Biochemist: The target is a toxin from a Gammaproteobacteria bacterium: MPSYRLSPEAKKELLTIHAHTQYKWGIQQAQKYIDALEKKCEQLARSPHIGRERPEIKTGYRSITEGKHVIFYRVGDSGIEILRVLHGRMDIEHRMEQL

The starting nanobody, numbered sequentially along its chain, is: EVQLVESGGGLVQPGGSLRLSCAASGRTSSIDFMAWFRQAPGQEREFVAGILLEGDPTLYADSVRGRFTNSRDNSKNTLYLQMNSLRAEDTAVYYCAATRPDSIFNIYRPSVYKYWGQGTLVTVSS

This is the structural model for those sequences.
Amino acid sequence: MPSYRLSPEAKKELLTIHAHTQYKWGIQQAQKYIDALEKKCEQLARSPHIGRERPEIKTGYRSITEGKHVIFYRVGDSGIEILRVLHGRMDIEHRMEQL
Amino acid sequence: EVQLVESGGGLVQPGGSLRLSCAASGRTSSIDFMAWFRQAPGQEREFVAGILLEGDPTLYADSVRGRFTNSRDNSKNTLYLQMNSLRAEDTAVYYCAATRPDSIFNIYRPSVYKYWGQGTLVTVSS
Repeated sequence: MPSYRLSPEAKKELLTIHAHTQYKWGIQQAQKYIDALEKKCEQLARSPHIGRERPEIKTGYRSITEGKHVIFYRVGDSGIEILRVLHGRMDIEHRMEQL
Repeated sequence: EVQLVESGGGLVQPGGSLRLSCAASGRTSSIDFMAWFRQAPGQEREFVAGILLEGDPTLYADSVRGRFTNSRDNSKNTLYLQMNSLRAEDTAVYYCAATRPDSIFNIYRPSVYKYWGQGTLVTVSS
């Protein structure tokens, strides 16, 4: 019953991560990493409050780290929305303002 | 309803090149990801390459990386697969497939794709 959906930006970011990881480490390692990201999204759908609140970005936004990436999300009416998936060393506040 | 039509298959010698095309028509606003799959006799369909319709990024199977290149024309309705340095093991029916994935985590699986073309045969042989 709990579910998540990907924003257009998150969908593109996940495909970029997949392509970069595949190019760098091959398809099997890329699949393991992408599987971990998927499992984290599923965990967030079941337990939305496990991520850190990020009110400095916007009230209601939360984040959680998986591997080298930070998953940004919010809790909506029928589940969670995955907003962005950004590398942990990026200028997160600048990138999130583009939402 | 989306229709996909592949073309460009044929017989080519090892080391040769072919360019496949996939023309998409119909309600193309209902898709945002397209991919090539191939199926050799007695084998399951396998992912070859895929791309978002906005043209970035492109994914490739390890067996074709560096030899095959996806591209699109400016119309966004035609996907190309440039196949270079062809080998006997590339012999297969090549399928174009399209979807708007609910999750991008399983795009290498044929079951994620709603729309399929009829296939075009590529034979690499002396």

Structural biologist: Every structure and binding outcome here is computed, and none is measured.

Biochemist: The binder's D32 in CDR1 forms a salt bridge with the toxin's K11, and Y108 in CDR3 rests against the toxin's Q31. Does the D32N+Y108A variant hold on more tightly?

Structural biologist: Seemingly not; its predicted grip loosens, and no reliable pose emerges. Asparagine lacks the charge and alanine lacks the ring, so either swap could be responsible. The starting design remains the parent.

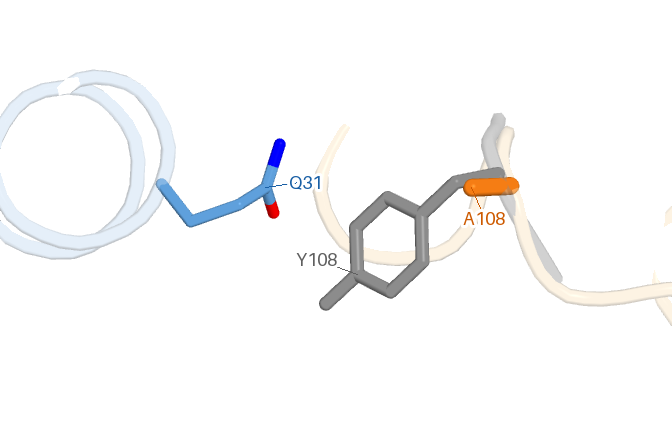
Y108A near the toxin's Q31, with the variant overlaid on the parent's pose, the old side chain gray, the new one orange and toxin residues blue. Only one of the repeated predictions is pictured each time, with dashes for its possible hydrogen bonds; some don't hold up in repeat predictions, and the text doesn't count them.

Biochemist: I104 in CDR3 sits against the toxin's K11, L14 and L15. Does I104W enhance binding?

Structural biologist: No, predicted binding is essentially unaltered, so the parent stays. Tryptophan keeps K11 but trades both leucines for the toxin's L6, while the binder's S103 gains a hydrogen bond to the toxin's E38. Gains and losses may simply cancel.

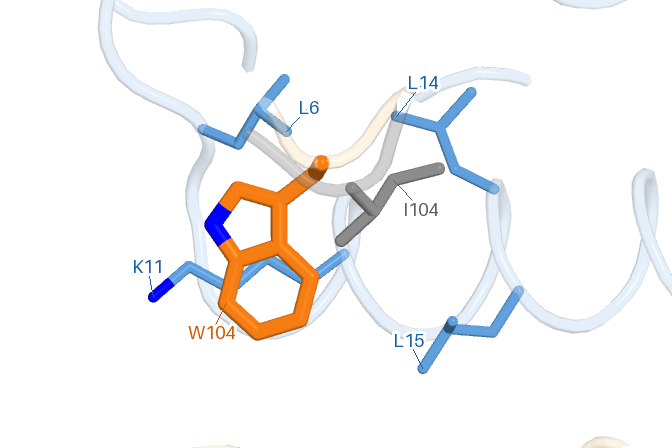
I104W with the toxin's L6, K11, L14 and L15.

Biochemist: Back to the binder's D32 and its bridge to the toxin's K11. With D32R alone, would the complex be more or less stable?

Structural biologist: Less stable, by prediction, with no dependable placement of the binder. Arginine replaces an attraction with a positive charge facing a lysine, which probably explains it.

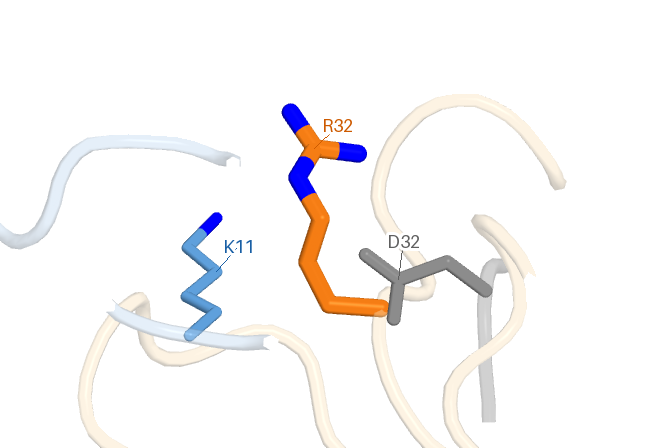
D32R with the toxin's K11.

Biochemist: In CDR3, R100 just grazes the toxin's K11, and S103 grazes its Y4, L6 and E38. Does binding survive R100Y+S103N intact?

Structural biologist: Yes, intact in the model, though no better, so neither swap is kept. Neither new residue makes a lasting contact, and the old side chains apparently contribute little in this parent.

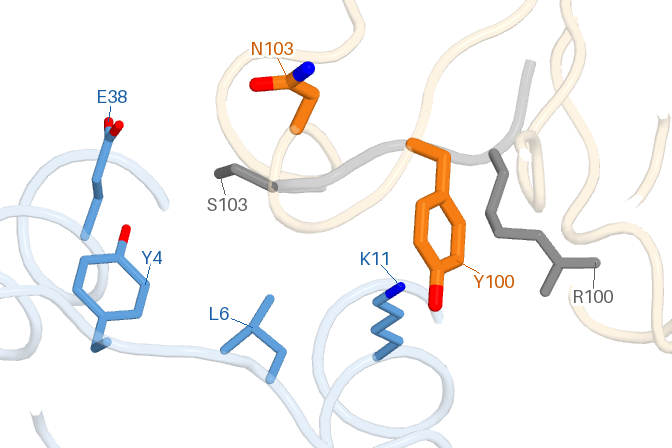
R100Y+S103N with the toxin's Y4, L6, K11 and E38.

Biochemist: E54 in CDR2 has no consistent partner, while Y108 leans on the toxin's Q31. Is E54Y+Y108W harmful or helpful?

Structural biologist: Helpful, the prediction says, and this becomes the parent. Y54 lies against the toxin's P8 and K12, and W108 spans its H18, Q31 and I34. The binder's D62 also gains a hydrogen bond to the toxin's Q22. Both rings plausibly cover more surface, but this variant cannot divide the credit.

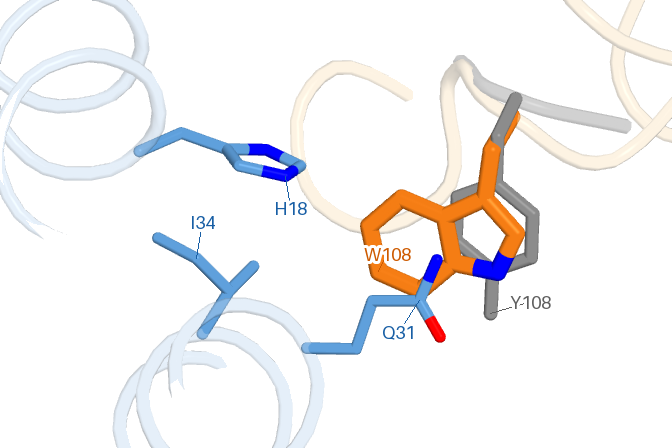
Y108W with the toxin's H18, Q31 and I34.

Biochemist: Take that new Y54, on the toxin's P8 and K12. Does Y54D tighten the hold?

Structural biologist: Seemingly not; the modelled grip stays similar, and tyrosine stays. Aspartate only brushes K12. That hints that W108 supplies most of the previous gain, although a negative charge near the lysine might compensate for the missing ring.

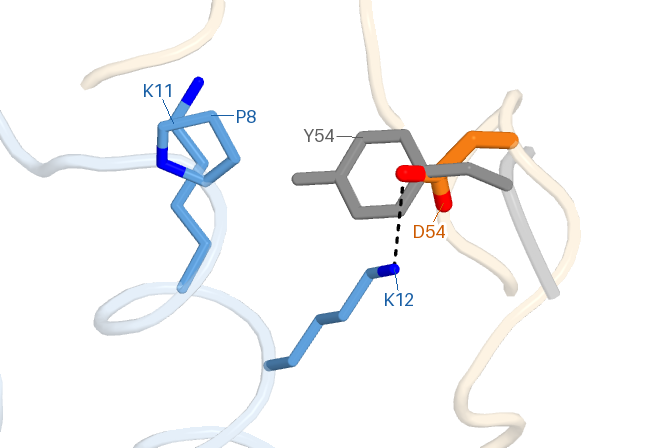
Y54D with the toxin's P8, K11 and K12.

Biochemist: I107 in CDR3 makes no regular contact with the toxin. Does I107V enhance binding?

Structural biologist: No, computed binding is about the same, and the swap is left behind. Valine only skims the toxin's L15, so trimming a methyl group this far out probably matters little.

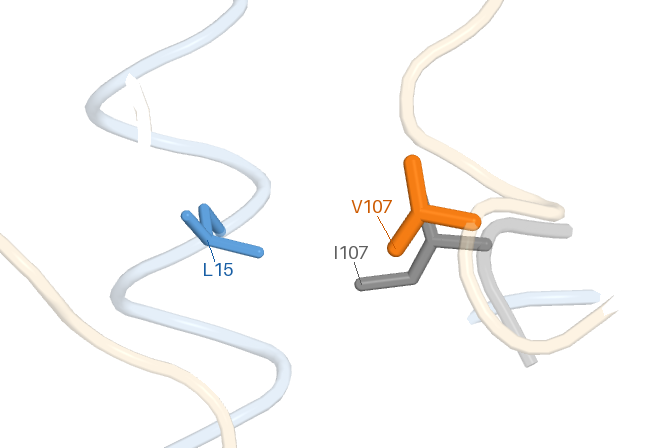
I107V with the toxin's L15.

Biochemist: L52 in CDR2 nestles against the toxin's K11, K12 and L15. Would L52F make the complex more or less stable?

Structural biologist: Less stable, as modelled. Phenylalanine touches the same residues, so the contacts don't explain it. Perhaps a rigid ring fits this stretch of helix less comfortably than leucine.

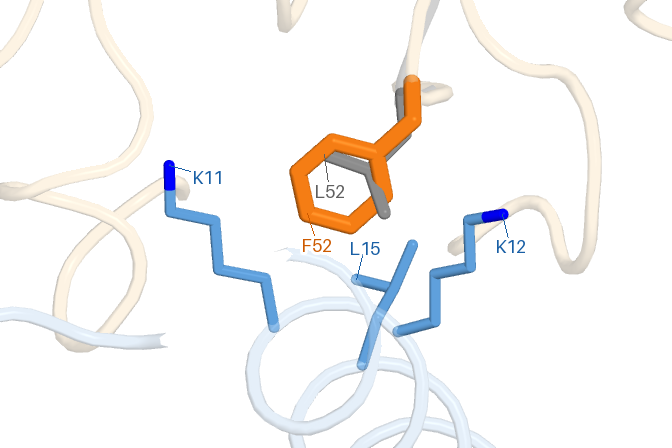
L52F with the toxin's K11, K12 and L15.

Biochemist: D102 in CDR3 lightly touches the toxin's Y4, R5 and L6. Does binding survive D102G intact?

Structural biologist: No, it is predicted to weaken. Glycine brushes the toxin's L6 and K11, and the binder's I104 loses the toxin's L14. Glycine might loosen the loop as it sits in this parent, but the contacts offer no clear cause.

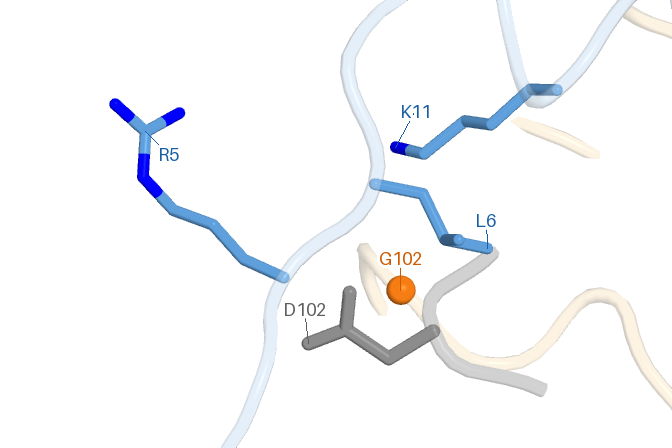
D102G with the toxin's R5, L6 and K11.

Biochemist: In this parent, too, D32 pairs with the toxin's K11. Is D32R harmful or helpful here?

Structural biologist: Very harmful, going by the prediction, and again no trustworthy pose appears. The added aromatic rings evidently cannot offset the charge reversal, which strengthens the case for an acid here.

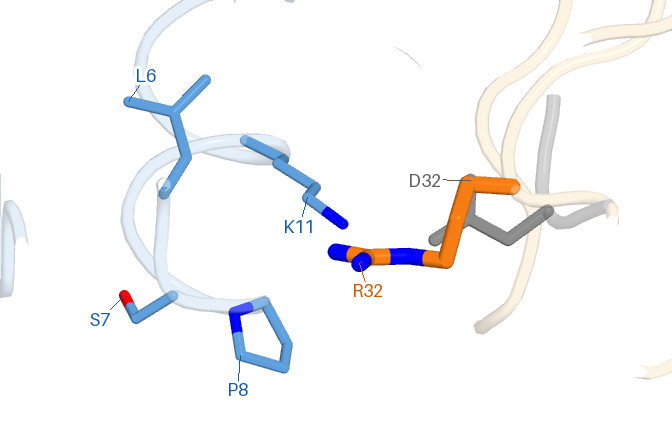
D32R, overlaid on the parent's pose, with the toxin's L6, S7, P8 and K11.

Biochemist: L59 in CDR2 covers the toxin's L15, H18 and A19, and D102 still skims its Y4, R5 and L6. Does L59D+D102W hold on more tightly?

Structural biologist: Seemingly not; the predicted grip loosens sharply, leaving no convincing pose. Burying a carboxylate against a largely nonpolar helix face should be costly, but the bulky tryptophan may share the blame.

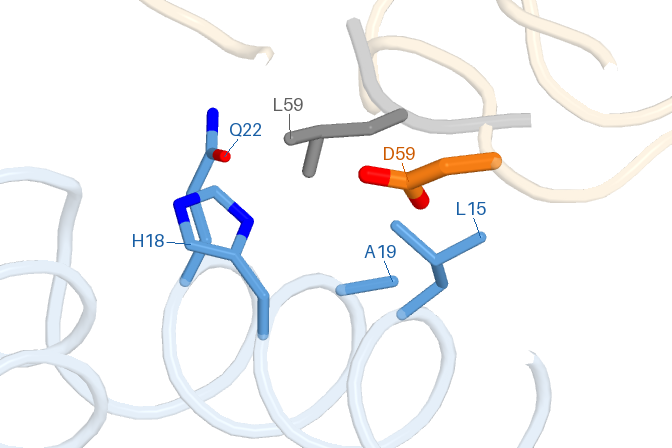
L59D with the toxin's L15, H18, A19 and Q22.

Biochemist: Starting again from L59 on the toxin's L15, H18 and A19, does L59I enhance binding?

Structural biologist: No, it reduces computed binding, so leucine stays. Isoleucine keeps those partners, though the binder's I104 slips off the toxin's L14. Branching closer to the backbone may spoil the fit, suggesting that shape matters along with hydrophobicity.

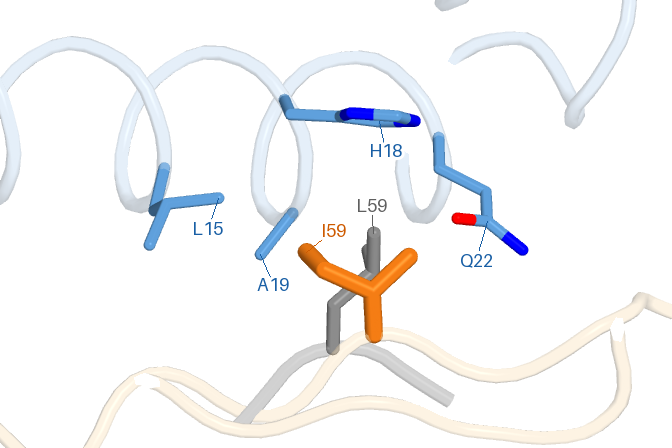
L59I with the toxin's L15, H18, A19 and Q22.

Biochemist: F105 in CDR3 lies among the toxin's Y4, L6, L14, I34, L37 and E38. With F105L, would the complex be more or less stable?

Structural biologist: More stable in the prediction, making this the parent. Leucine settles against the toxin's Q31, I34 and D35. The backbones of the binder's I104 and L105 now hydrogen-bond to the toxin's E38, as does S103, while N106 gives up that bond. The backbone of the binder's P101 also bonds to the toxin's K11. The smaller side chain seems to let the loop reseat, exchanging some nonpolar packing for hydrogen bonds.

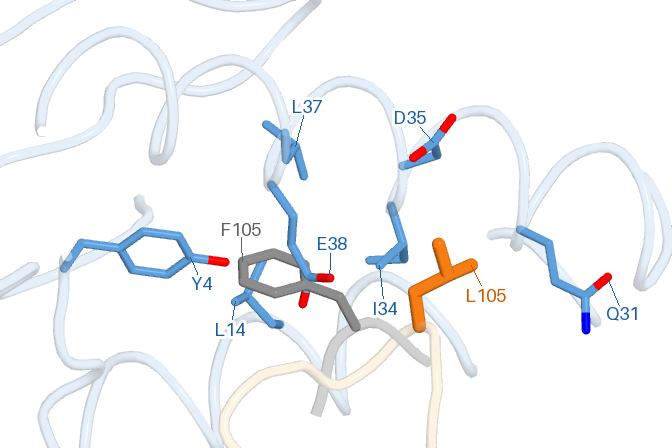
F105L with the toxin's Y4, L14, Q31, I34, D35, L37 and E38.

Biochemist: G55 in CDR2 makes only glancing contact with the toxin's K12. Does binding survive G55V intact?

Structural biologist: No, it weakens in the model. Valine finds no lasting partner, and the neighbouring Y54 leaves the toxin's P8. Glycine may permit a backbone turn that valine resists.

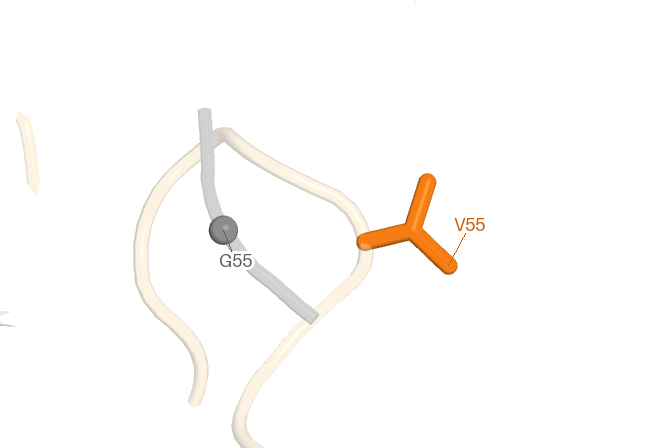
G55V, with the parent binder overlaid on the new pose and no toxin residue close enough to show.

Biochemist: In the current parent, D102 grazes only the toxin's Y4 and L6. Is D102G harmful or helpful now?

Structural biologist: Neither, the model suggests, and aspartate stays. Glycine makes the same faint contacts. The loop's new hydrogen bonds may steady it enough to tolerate a swap that was unfavorable before.

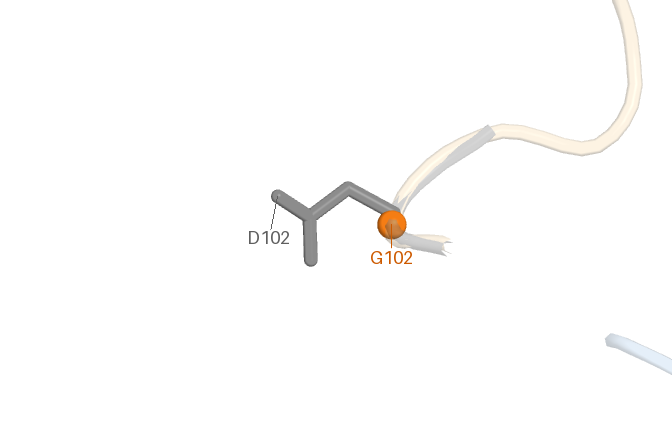
D102G, with no toxin residue close enough to show.

Biochemist: D56 in CDR2 only brushes the toxin's K12. Does the D56G variant hold on more tightly?

Structural biologist: Seemingly yes; the predicted grip improves, and it becomes the parent. Glycine brushes K12 just as lightly, so contacts don't account for the gain. A second glycine might relax the turn.

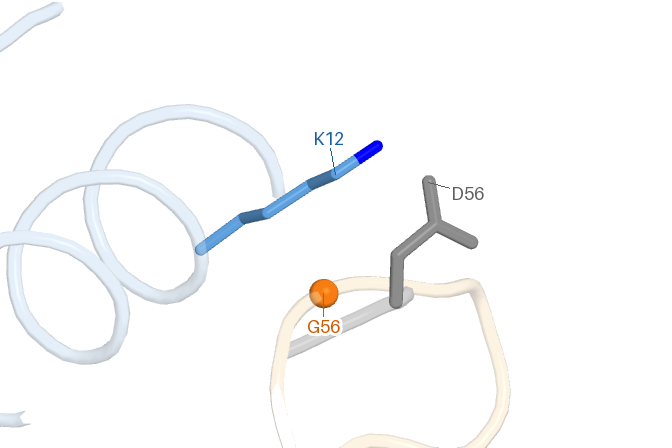
D56G with the toxin's K12.

Biochemist: Y54 rests on the toxin's P8 and hydrogen-bonds to its backbone, while the backbone of P101 in CDR3 bonds to the toxin's K11. Does Y54E+P101R enhance binding?

Structural biologist: No, it greatly reduces predicted binding. Glutamate merely skims the toxin's P8, K11 and K12, and arginine has no steady partner. The binder's D102 gains a salt bridge to K11, but S103 and I104 lose their bonds to the toxin's E38. An acid at 54 was tolerated earlier, so I suspect the loss of proline's rigidity, though the swaps are not separated.

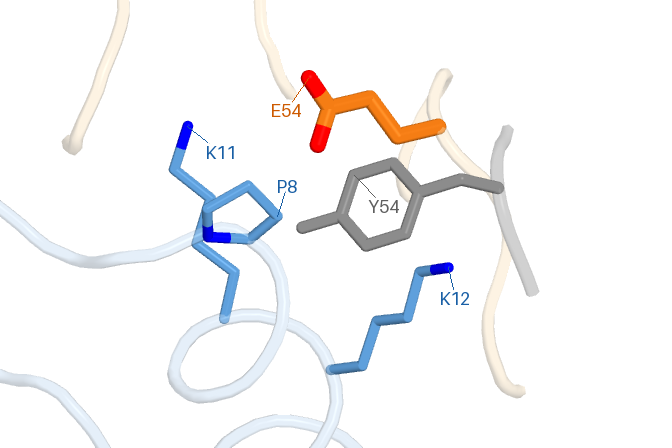
Y54E with the toxin's P8, K11 and K12.

Biochemist: Which design comes out best overall?

Structural biologist: The one carrying E54Y+D56G+F105L+Y108W, predicted to bind far better than the start, with a confidently modelled interface: EVQLVESGGGLVQPGGSLRLSCAASGRTSSIDFMAWFRQAPGQEREFVAGILLYGGPTLYADSVRGRFTNSRDNSKNTLYLQMNSLRAEDTAVYYCAATRPDSILNIWRPSVYKYWGQGTLVTVSS

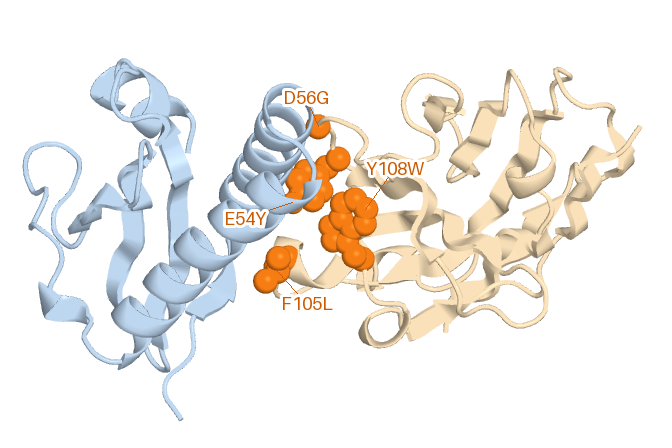
The final complex, with the toxin pale blue, the binder pale orange and side chains that differ from the start as orange spheres.

Biochemist: So what does this toxin want from a binder?

Structural biologist: The predictions favor an acid at binder position 32, facing the toxin's K11, and nonpolar cover around the toxin's L15 from F33, L52, P57, L59 and I104. The binder's Y60 and D62 add hydrogen bonds to the toxin's Q22.

In CDR3, they favor leucine over phenylalanine at 105, in a loop that hydrogen-bonds to the toxin's K11 and E38, probably helped by P101. Tryptophan at 108, against the toxin's H18 and I27 in the final model, also looks useful. In CDR2, glycines suit 55 and 56, while the case for tyrosine at 54 is weaker.

They disfavor arginine at 32, phenylalanine at 52, valine at 55 and isoleucine at 59. An acid at 59 and arginine at 101 are also suspect, though each appears only alongside another swap.